Side-chain swaps in a minibinder for an NlpC/P60 protein

The target was an NlpC/P60 family protein from Anaerostipes, possibly just one domain of it. Its site was a largely hydrophobic surface formed by a helix and neighbouring strands and loops.

Target sequence: MLTGVDCSGFTMKIFQHFGYYLPHSSIFQRSYGTAVSWANKQPGDLICYNAINGIGHVGIYIGNNRVIHAGSTATGIHTSVANYRSVNCVRRIVR

Starting binder, 93 residues: MKKLLKNIEEFIKLLKEPPEDIDLVIAIFIMIMILLHREAKKSKNKKDKKKLAKIARKFKDKMDDYLKKHNPKAAKELKERGEYMYKEIKKLQ

Predicted complex (target, then binder):
């Protein structure tokens, strides 16, 4: 199964719990909230990654240069280095 | 602060009828701890910072107990992360 399909569903469901709408698409999630520079990212921000072979990815920054996300190679949730792959943008959803 | 406290109460109710997706429960727990930290950083009132740290401790302990029951493997990993996050909040009071 190709990755990225459930990553935006994961972020969508989390932010839905807090009353924030996100579309079920990692690419469209790049347009929500407000833009934040890499240097100014804070825990709780979305990290949206550039597509690899047309497949985008997204996670939530949790501090200490770590992102929590639904990964492609393992069932469930893991953490990775926040820039473990090419970053497209950082979005602040909860101000 | 008021909105976050209400959300925590709603989440605790959810734990009585837990969702099938334990990973979502874990992620929301982490997000609540993050938001408690952000709220404590924004507060200008020492009384509120102390209140937020107290809430964070109670919430962390409740999640530790919940995870021990429902996903012991995750409970061990998240205990250390939750303790770290609590200590960061406590530093602000």
């Amino acid at each position: 199964m190709l990755t990225g399909v459930d990553c935006s569903g994961f972020t969508m469901k989390i932010f839905q719990h807090f009353g924030y709408y996100l579309p079920h698409s990692s690419i469209f999630q790049r347009s929500y909230g407000t833009a934040v520079s890499w240097a100014n990212k804070q825990p709780g921000d979305l990290i949206c990654y550039n597509a690899i072979n047309g497949i985008g990815h997204v996670g939530i920054y949790i501090g200490n240069n770590r992102v929590i996300h639904a990964g492609s190679t393992a069932t469930g949730i893991h953490t990775s280095v926040a820039n473990y792959r090419s970053v497209n943008c950082v979005r602040r959803i909860v101000r | 602060m008021k909105k976050l406290l209400k959300n925590i109460e709603e989440f605790i109710k959810l734990l009585k009828e837990p969702p099938e997706d334990i990973d979502l429960v874990i992620a929301i727990f982490i997000m609540i701890m993050i938001l408690l930290h952000r709220e404590a950083k924004k507060s200008k009132n020492k009384k509120d910072k102390k209140k937020l740290a107290k809430i964070a401790r109670k919430f962390k302990d409740k999640m530790d107990d919940y995870l021990k029951k429902h996903n012991p493997k995750a409970a061990k990993e998240l205990k250390e992360r939750g303790e770290y996050m609590y200590k960061e909040i406590k530093k602000l009071q």

The starting binder laid its second helix across the target's Phe10, Ile14, Phe15 and Phe18, reaching Ile77 at one end and Val94 at the other. Its first helix met the target's His17. Every structure and outcome here came from computational prediction, with no experiment to confirm it.

All swaps were in the binder. Each variant was built from and compared with the parent sequence, meaning the best design up to that point.

1. What D23M and M31S did, basically, was sharply reduce predicted binding. The model could not place this variant reliably, so there were no new contacts to read. Asp23 had rested against the target's Ile77, and Met31 against its Phe15, Phe18 and Gly44. A small polar serine would plausibly leave that greasy patch unfilled, but the paired swaps could not be separated.

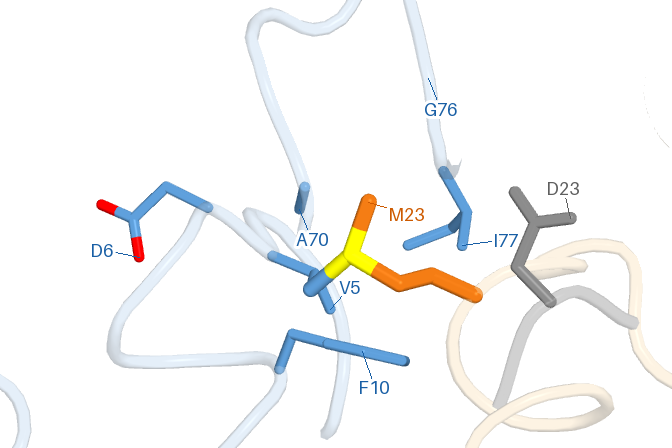
D23M near the target's Phe10, Gly76 and Ile77, with the old side chain in gray, the new one in orange and target residues in blue. These views use one predicted model apiece and draw its polar contacts as dashes; some don't hold up in repeat predictions, and the text doesn't count them.

2. Predicted binding after R81W: improved. In the fourth helix, Arg81 had only grazed the target's Ile62, whereas tryptophan lay against it and hydrogen-bonded to its backbone. A broad ring carrying an NH donor probably suited a spot with both greasy surface and accessible backbone. Elsewhere, the binder's Asp21 and Arg38 gained salt bridges to the target's Lys13 and Asp45. This variant became the parent sequence.

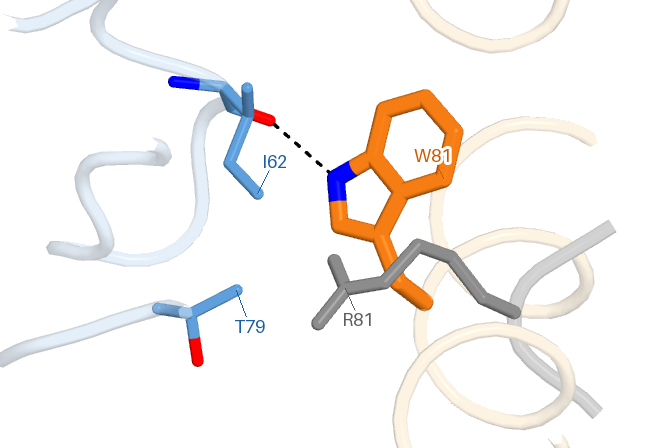
R81W beside the target's Ile62 and Thr79.

3. The I32L swap seemed to hurt predicted binding. Both side chains touched the target's Phe18 from the second helix, but with leucine the binder's Asn7 lost its contact with that ring and a hydrogen bond to the target's His17. Moving a branch point may have been enough to disturb the neighbouring first helix.

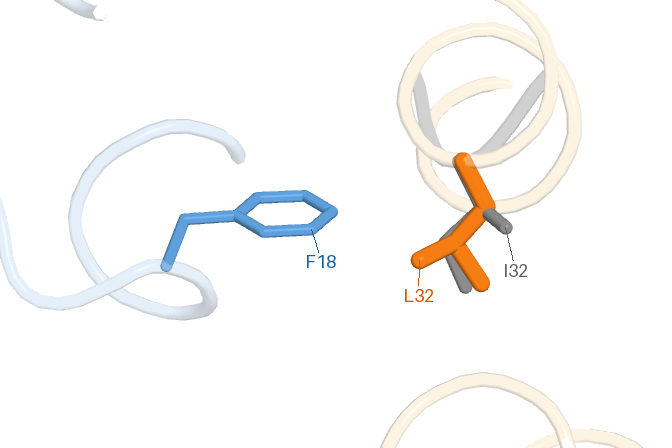
I32L next to the target's Phe18.

4. The bottom line on D23P with N71P was improved predicted binding. Pro23 sat against the target's Gly76, where aspartate had met Ile77, and the binder's Ile30 gained contact with the target's Ile68. Loop position 71 made no lasting target contact either way. Proline can fit well at the start of a helix and can stiffen a loop, so either swap might have helped. Both joined Trp81 in the parent sequence.

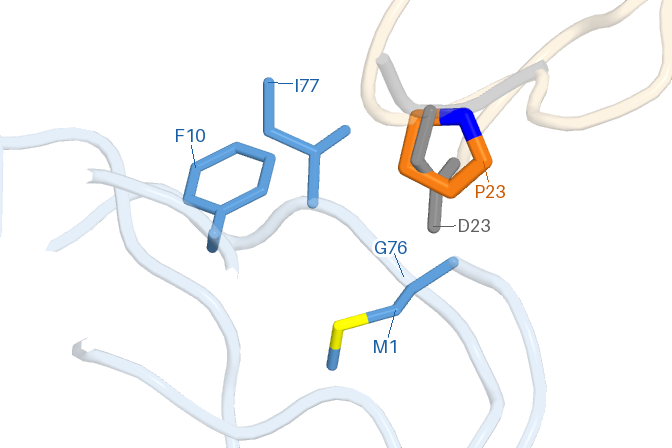
D23P among the target's Met1, Phe10, Gly76 and Ile77.

5. Together, I30F and Y84L reduced predicted binding. Phe30, in the second helix, kept isoleucine's contact with the target's Ile68 and added Ile62, but the binder's Ile34 lost its own hold on Ile62. In the fourth helix, Leu84 gave up tyrosine's faint touch on the target's Asn64. The larger ring may have crowded its neighbour, though either swap could have been responsible.

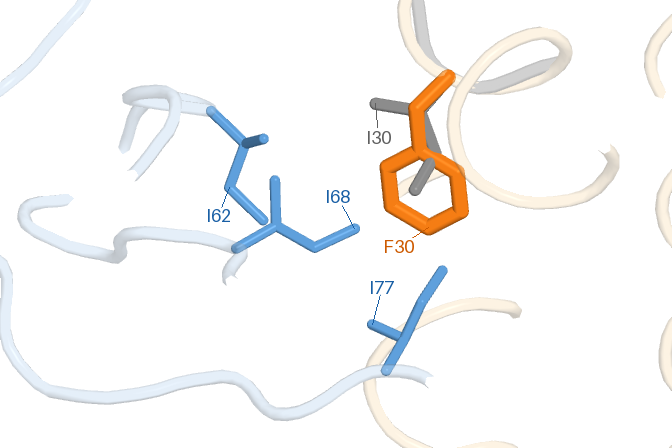
I30F with the target's Ile62, Ile68 and Ile77.

6. After K73E, modelled binding was about the same. This loop lysine had no persistent partner on the target, and glutamate only brushed its Thr75. The binder's Ile28 lost contact with the target's Phe18 at no evident cost. The charge here probably lay too far outside the interface to matter, and the swap was not kept.

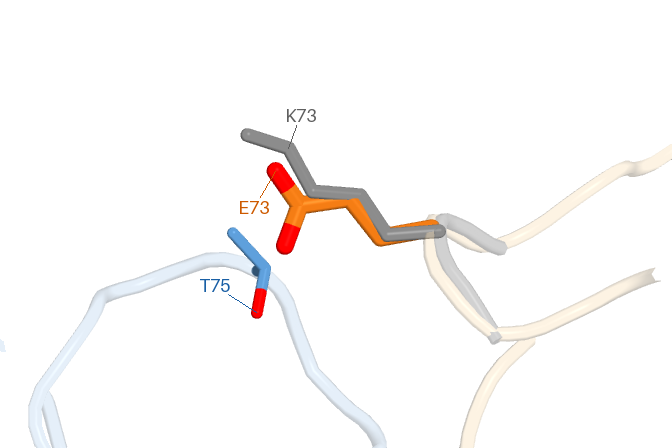
K73E near the target's Thr75.

7. F11Q appeared to hurt predicted binding badly. In the parent sequence, Phe11 of the first helix had scarcely reached the target's His17, while glutamine leaned on it and hydrogen-bonded to its side chain and backbone. However, the binder's Asn7 lost its bond to that side chain, and Ile30 and Met31 lost the target's Ile68 and Gly44, respectively. Phenylalanine may have mattered mainly for holding the binder's helices in position.

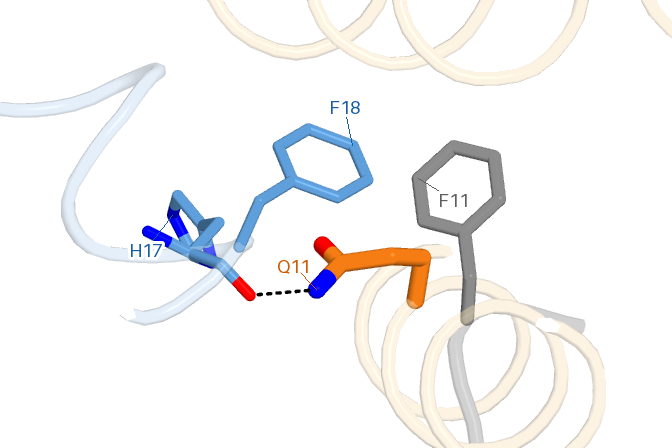
F11Q beside the target's His17 and Phe18.

8. For P23I with E77K, the bottom line was much poorer predicted binding. Ile23 touched the target's Ile77 in place of Gly76. The binder's Glu77, in the fourth helix, had made a salt bridge to the target's Arg66 and had hydrogen-bonded to and rested on its Thr79. Lysine kept none of this. Putting a positive charge near an arginine was a likely cause, although losing the proline could also have contributed.

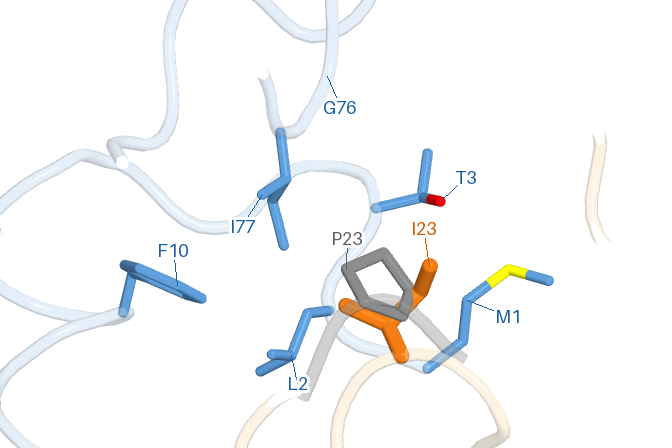
P23I with the target's Met1, Phe10, Gly76 and Ile77.

9. What I30F and L78A did was lower predicted binding. Phe30 spread beyond the target's Ile68 to Ile62 and Ile77. In the fourth helix, Ala78 gave up leucine's light touches on the target's Ile62, Ile68 and Thr79, and the binder's Glu77 lost its salt bridge to the target's Arg66. Phe30 had now featured in two setbacks, which made it suspect, but it was never tried alone.

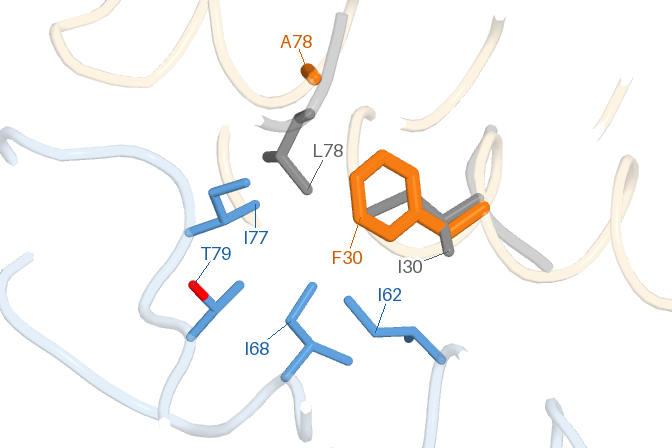
I30F and L78A around the target's Ile62, Ile68, Ile77 and Thr79.

10. Computed binding after H37L was essentially unchanged. Although position 37 lay on the main binding helix, neither histidine nor leucine engaged the target consistently. The extra hydrophobic surface apparently had nothing on the target to cover, and the parent sequence stayed as it was.

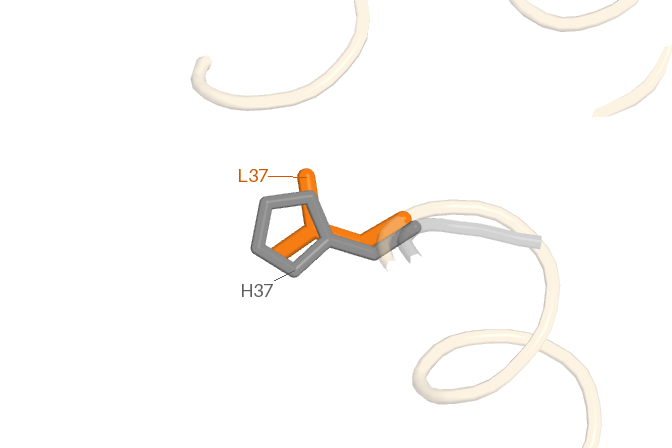
H37L, with no target residue close enough to be drawn.

11. F11H seemed very damaging to predicted binding. Where phenylalanine had skimmed the target's His17, histidine hydrogen-bonded to it and lay against both it and Phe18. Meanwhile the binder's Asn7 lost its hydrogen bonds to His17, and Ile28 lost the target's Phe18. As with glutamine, a polar residue here seemed to win contacts at the expense of existing ones, and keeping a ring did not help.

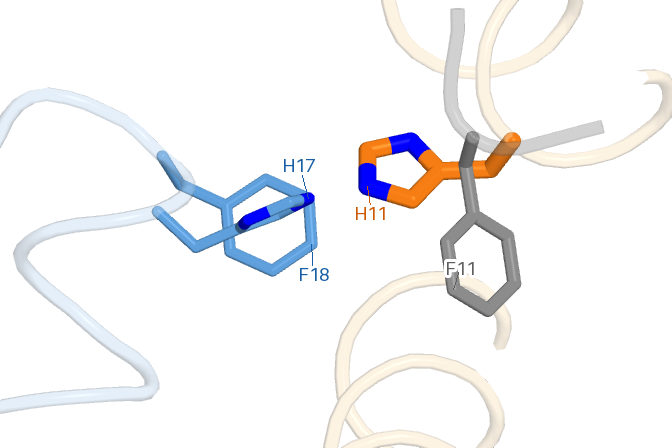
F11H beside the target's His17 and Phe18.

12. The bottom line on D21S was that predicted binding was largely unaffected. The loop aspartate had only fleeting contact with the target's Met1, Leu2 and Lys13, and serine had no regular contact at all. The binder's Glu20 picked up a salt bridge to that lysine, perhaps standing in for the missing acid. The swap was not carried forward.

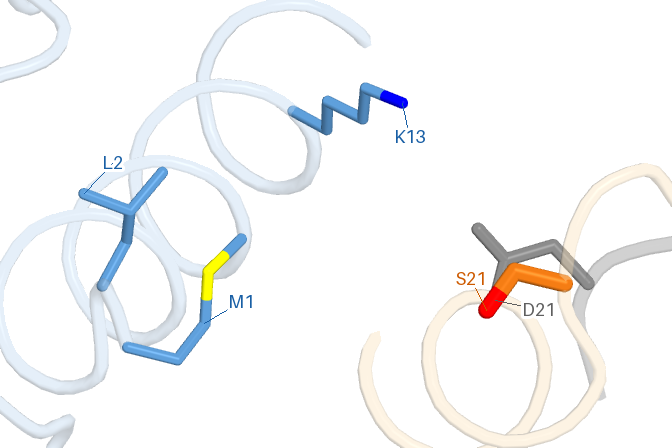
D21S near the target's Met1, Leu2 and Lys13.

13. R38F cut predicted binding sharply. From the second helix, Arg38 had rested on the target's Val94 and hydrogen-bonded to the backbone of Val94 and Arg95, despite the like charge of nearby Arg92. Phenylalanine merely lay against Arg95, having no donor to offer. Farther away, the binder's Asn7 lost its bonds to the target's His17, and Leu24 lost the target's Lys13. This suggested that the arginine helped seat the whole binder.

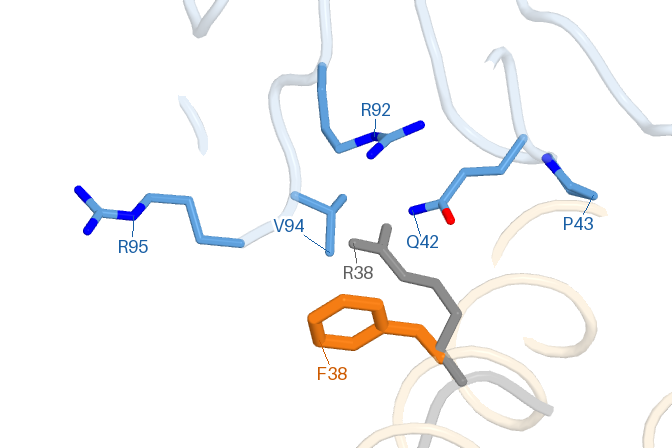
R38F among the target's Pro43, Arg92, Val94 and Arg95.

14. With K42M, modelled binding stayed roughly level. Lys42, farther along the second helix, had been marginally in touch with the target's Arg95, and methionine formed no stable contact. The binder's Arg38 was also no longer close to the target's Arg92. Easing these like-charge encounters brought no clear benefit, so the parent sequence kept its lysine.

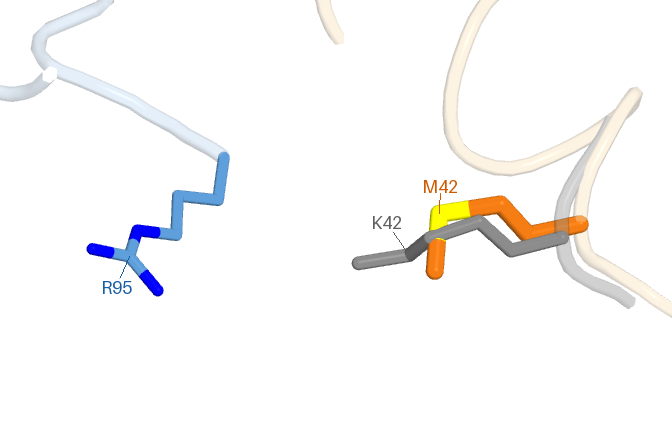
K42M near the target's Arg95.

15. A27I appeared to hurt predicted binding severely. Ala27, in the second helix, had nestled against the target's Phe10 and Ile14. Isoleucine kept Ile14 and reached Ile68 and Ile77, but it lost Phe10, and the binder's Ile30 lost the target's Ile68. The likely trouble was size: even on a hydrophobic surface, a branched side chain can spoil the close approach that a methyl group allows.

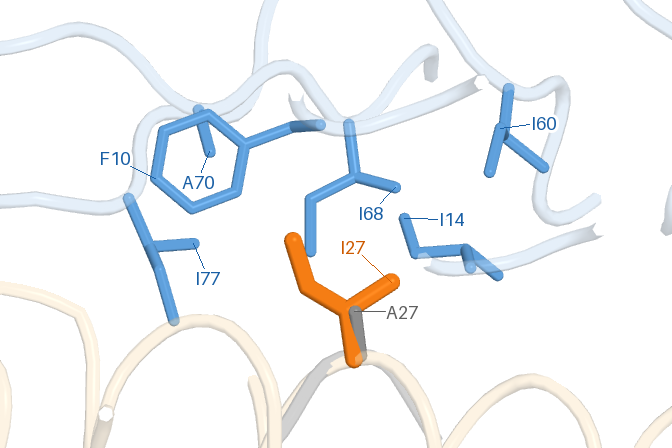
A27I surrounded by the target's Phe10, Ile14, Ile68 and Ile77.

16. L24N with M31L came down to far poorer predicted binding. In the second helix, Asn24 traded leucine's packing against the target's Lys13 and Ile14 for a hydrogen bond to His17. Leu31 touched the target's Ile14 and Phe18 but missed Phe15 and Gly44, which the longer methionine had reached. The binder's Asn7 also lost its bonds to the target's His17. Either swap could have weakened the hydrophobic centre.

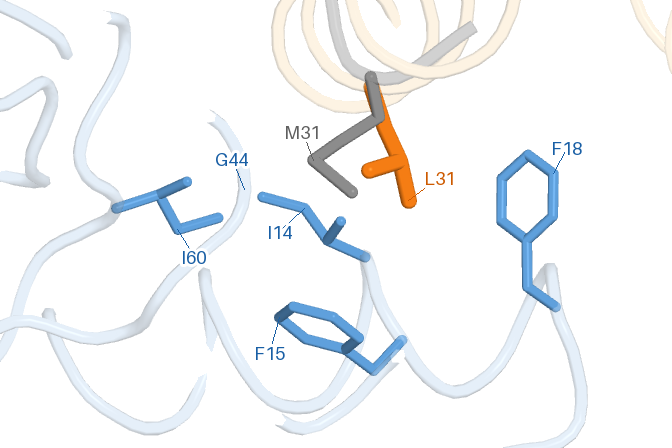
M31L with the target's Ile14, Phe15, Phe18 and Gly44.

17. What E77S and W81I did, basically, was reduce predicted binding by a wide margin. The binder's Ser77 still hydrogen-bonded to the target's Thr79 but lacked glutamate's salt bridge to Arg66. Ile81 touched the target's Ile62 and Thr79 but could not supply tryptophan's hydrogen bond to the Ile62 backbone. Nonpolar contact apparently could not replace these polar links from the fourth helix, though each swap's share was unclear.

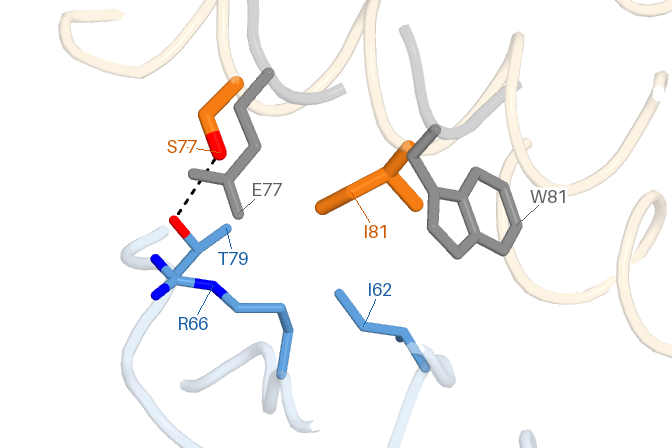
E77S and W81I facing the target's Ile62, Arg66 and Thr79.

18. Predicted binding after L35Y and R38E was greatly reduced. No trustworthy arrangement of the complex emerged. Leu35 had spanned the target's Phe18 and Val94, where tyrosine may have been too bulky. Glutamate might look like a good partner for the target's Arg92, but it could not donate the hydrogen bonds that Arg38 had made to the target's backbone. Either change might explain the result.

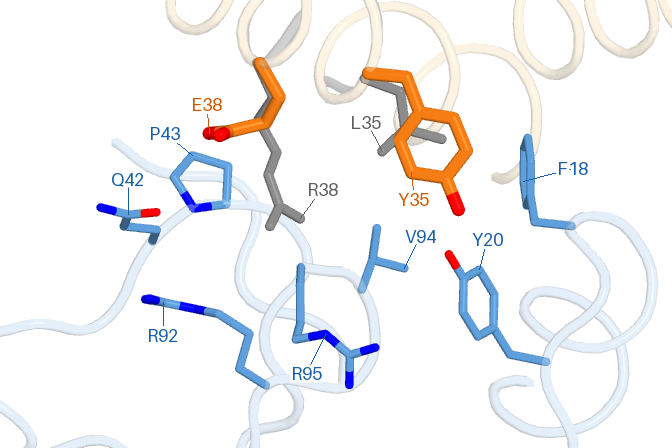
R38E and L35Y near the target's Phe18, Arg92, Val94 and Arg95.

19. R38V seemed to do heavy damage to predicted binding. Valine hardly reached the target's Arg95, giving up arginine's backbone hydrogen bonds and its contact with Val94. The binder's Met31 also gained the target's Ile14 while losing Gly44. Aromatic, acidic and small hydrophobic replacements all lacked a long side chain tipped with donors, which was probably what this position needed.

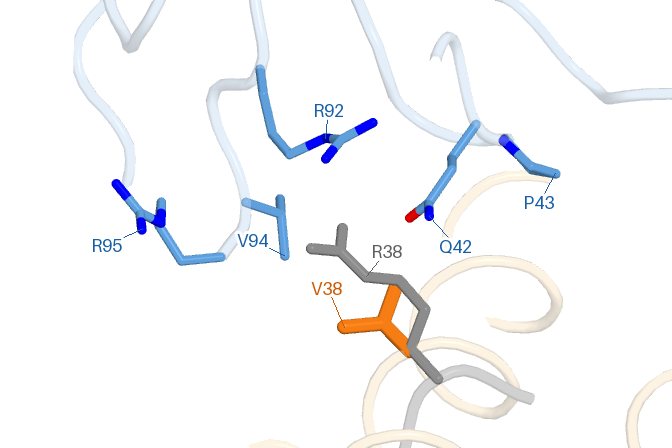
R38V with the target's Pro43, Arg92, Val94 and Arg95.

The best design overall was variant 4, carrying R81W, D23P and N71P. Its predicted binding was far better than the starting binder's, and its interface was modelled with confidence.

Final sequence: MKKLLKNIEEFIKLLKEPPEDIPLVIAIFIMIMILLHREAKKSKNKKDKKKLAKIARKFKDKMDDYLKKHPPKAAKELKEWGEYMYKEIKKLQ

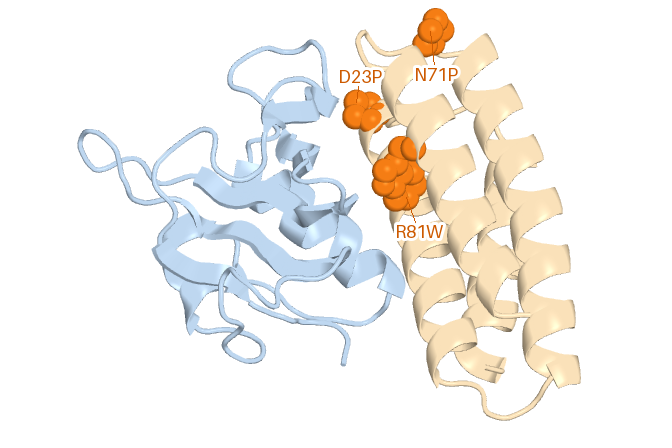
The whole final complex, with the target in pale blue, the binder in pale orange and side chains that differ from the start as orange spheres.

For this target, the predictions favored a closely fitted hydrophobic second helix. That meant a small Ala27 against the target's Phe10 and Ile14, and Ile32 rather than leucine against its Phe18. The binder's Leu24, Ile30, Leu35 and long, flexible Met31 also looked worth keeping, although they were only changed in pairs of swaps. Its Ile28 and Ile34 completed that face and went untested. Prolines at binder positions 23 and 71 were favored as a pair.

Around that centre, the predictions favored well-placed polar groups. On the binder, Asn7 bonded to the target's His17, Arg38 to the backbone of its Val94 and Arg95, Glu77 to its Arg66 and Thr79, and Trp81 to the backbone of its Ile62. The swaps tried at binder positions 21, 37, 42 and 73 made little difference.

The predictions argued against bulk at binder position 27, polar replacements for Phe11 and removing Arg38. Less certainly, they disfavored a ring at 30 and losing the acid at 77. A side chain that gained contacts of its own often came with losses among its neighbours, and the predictions favored keeping that shared fit intact.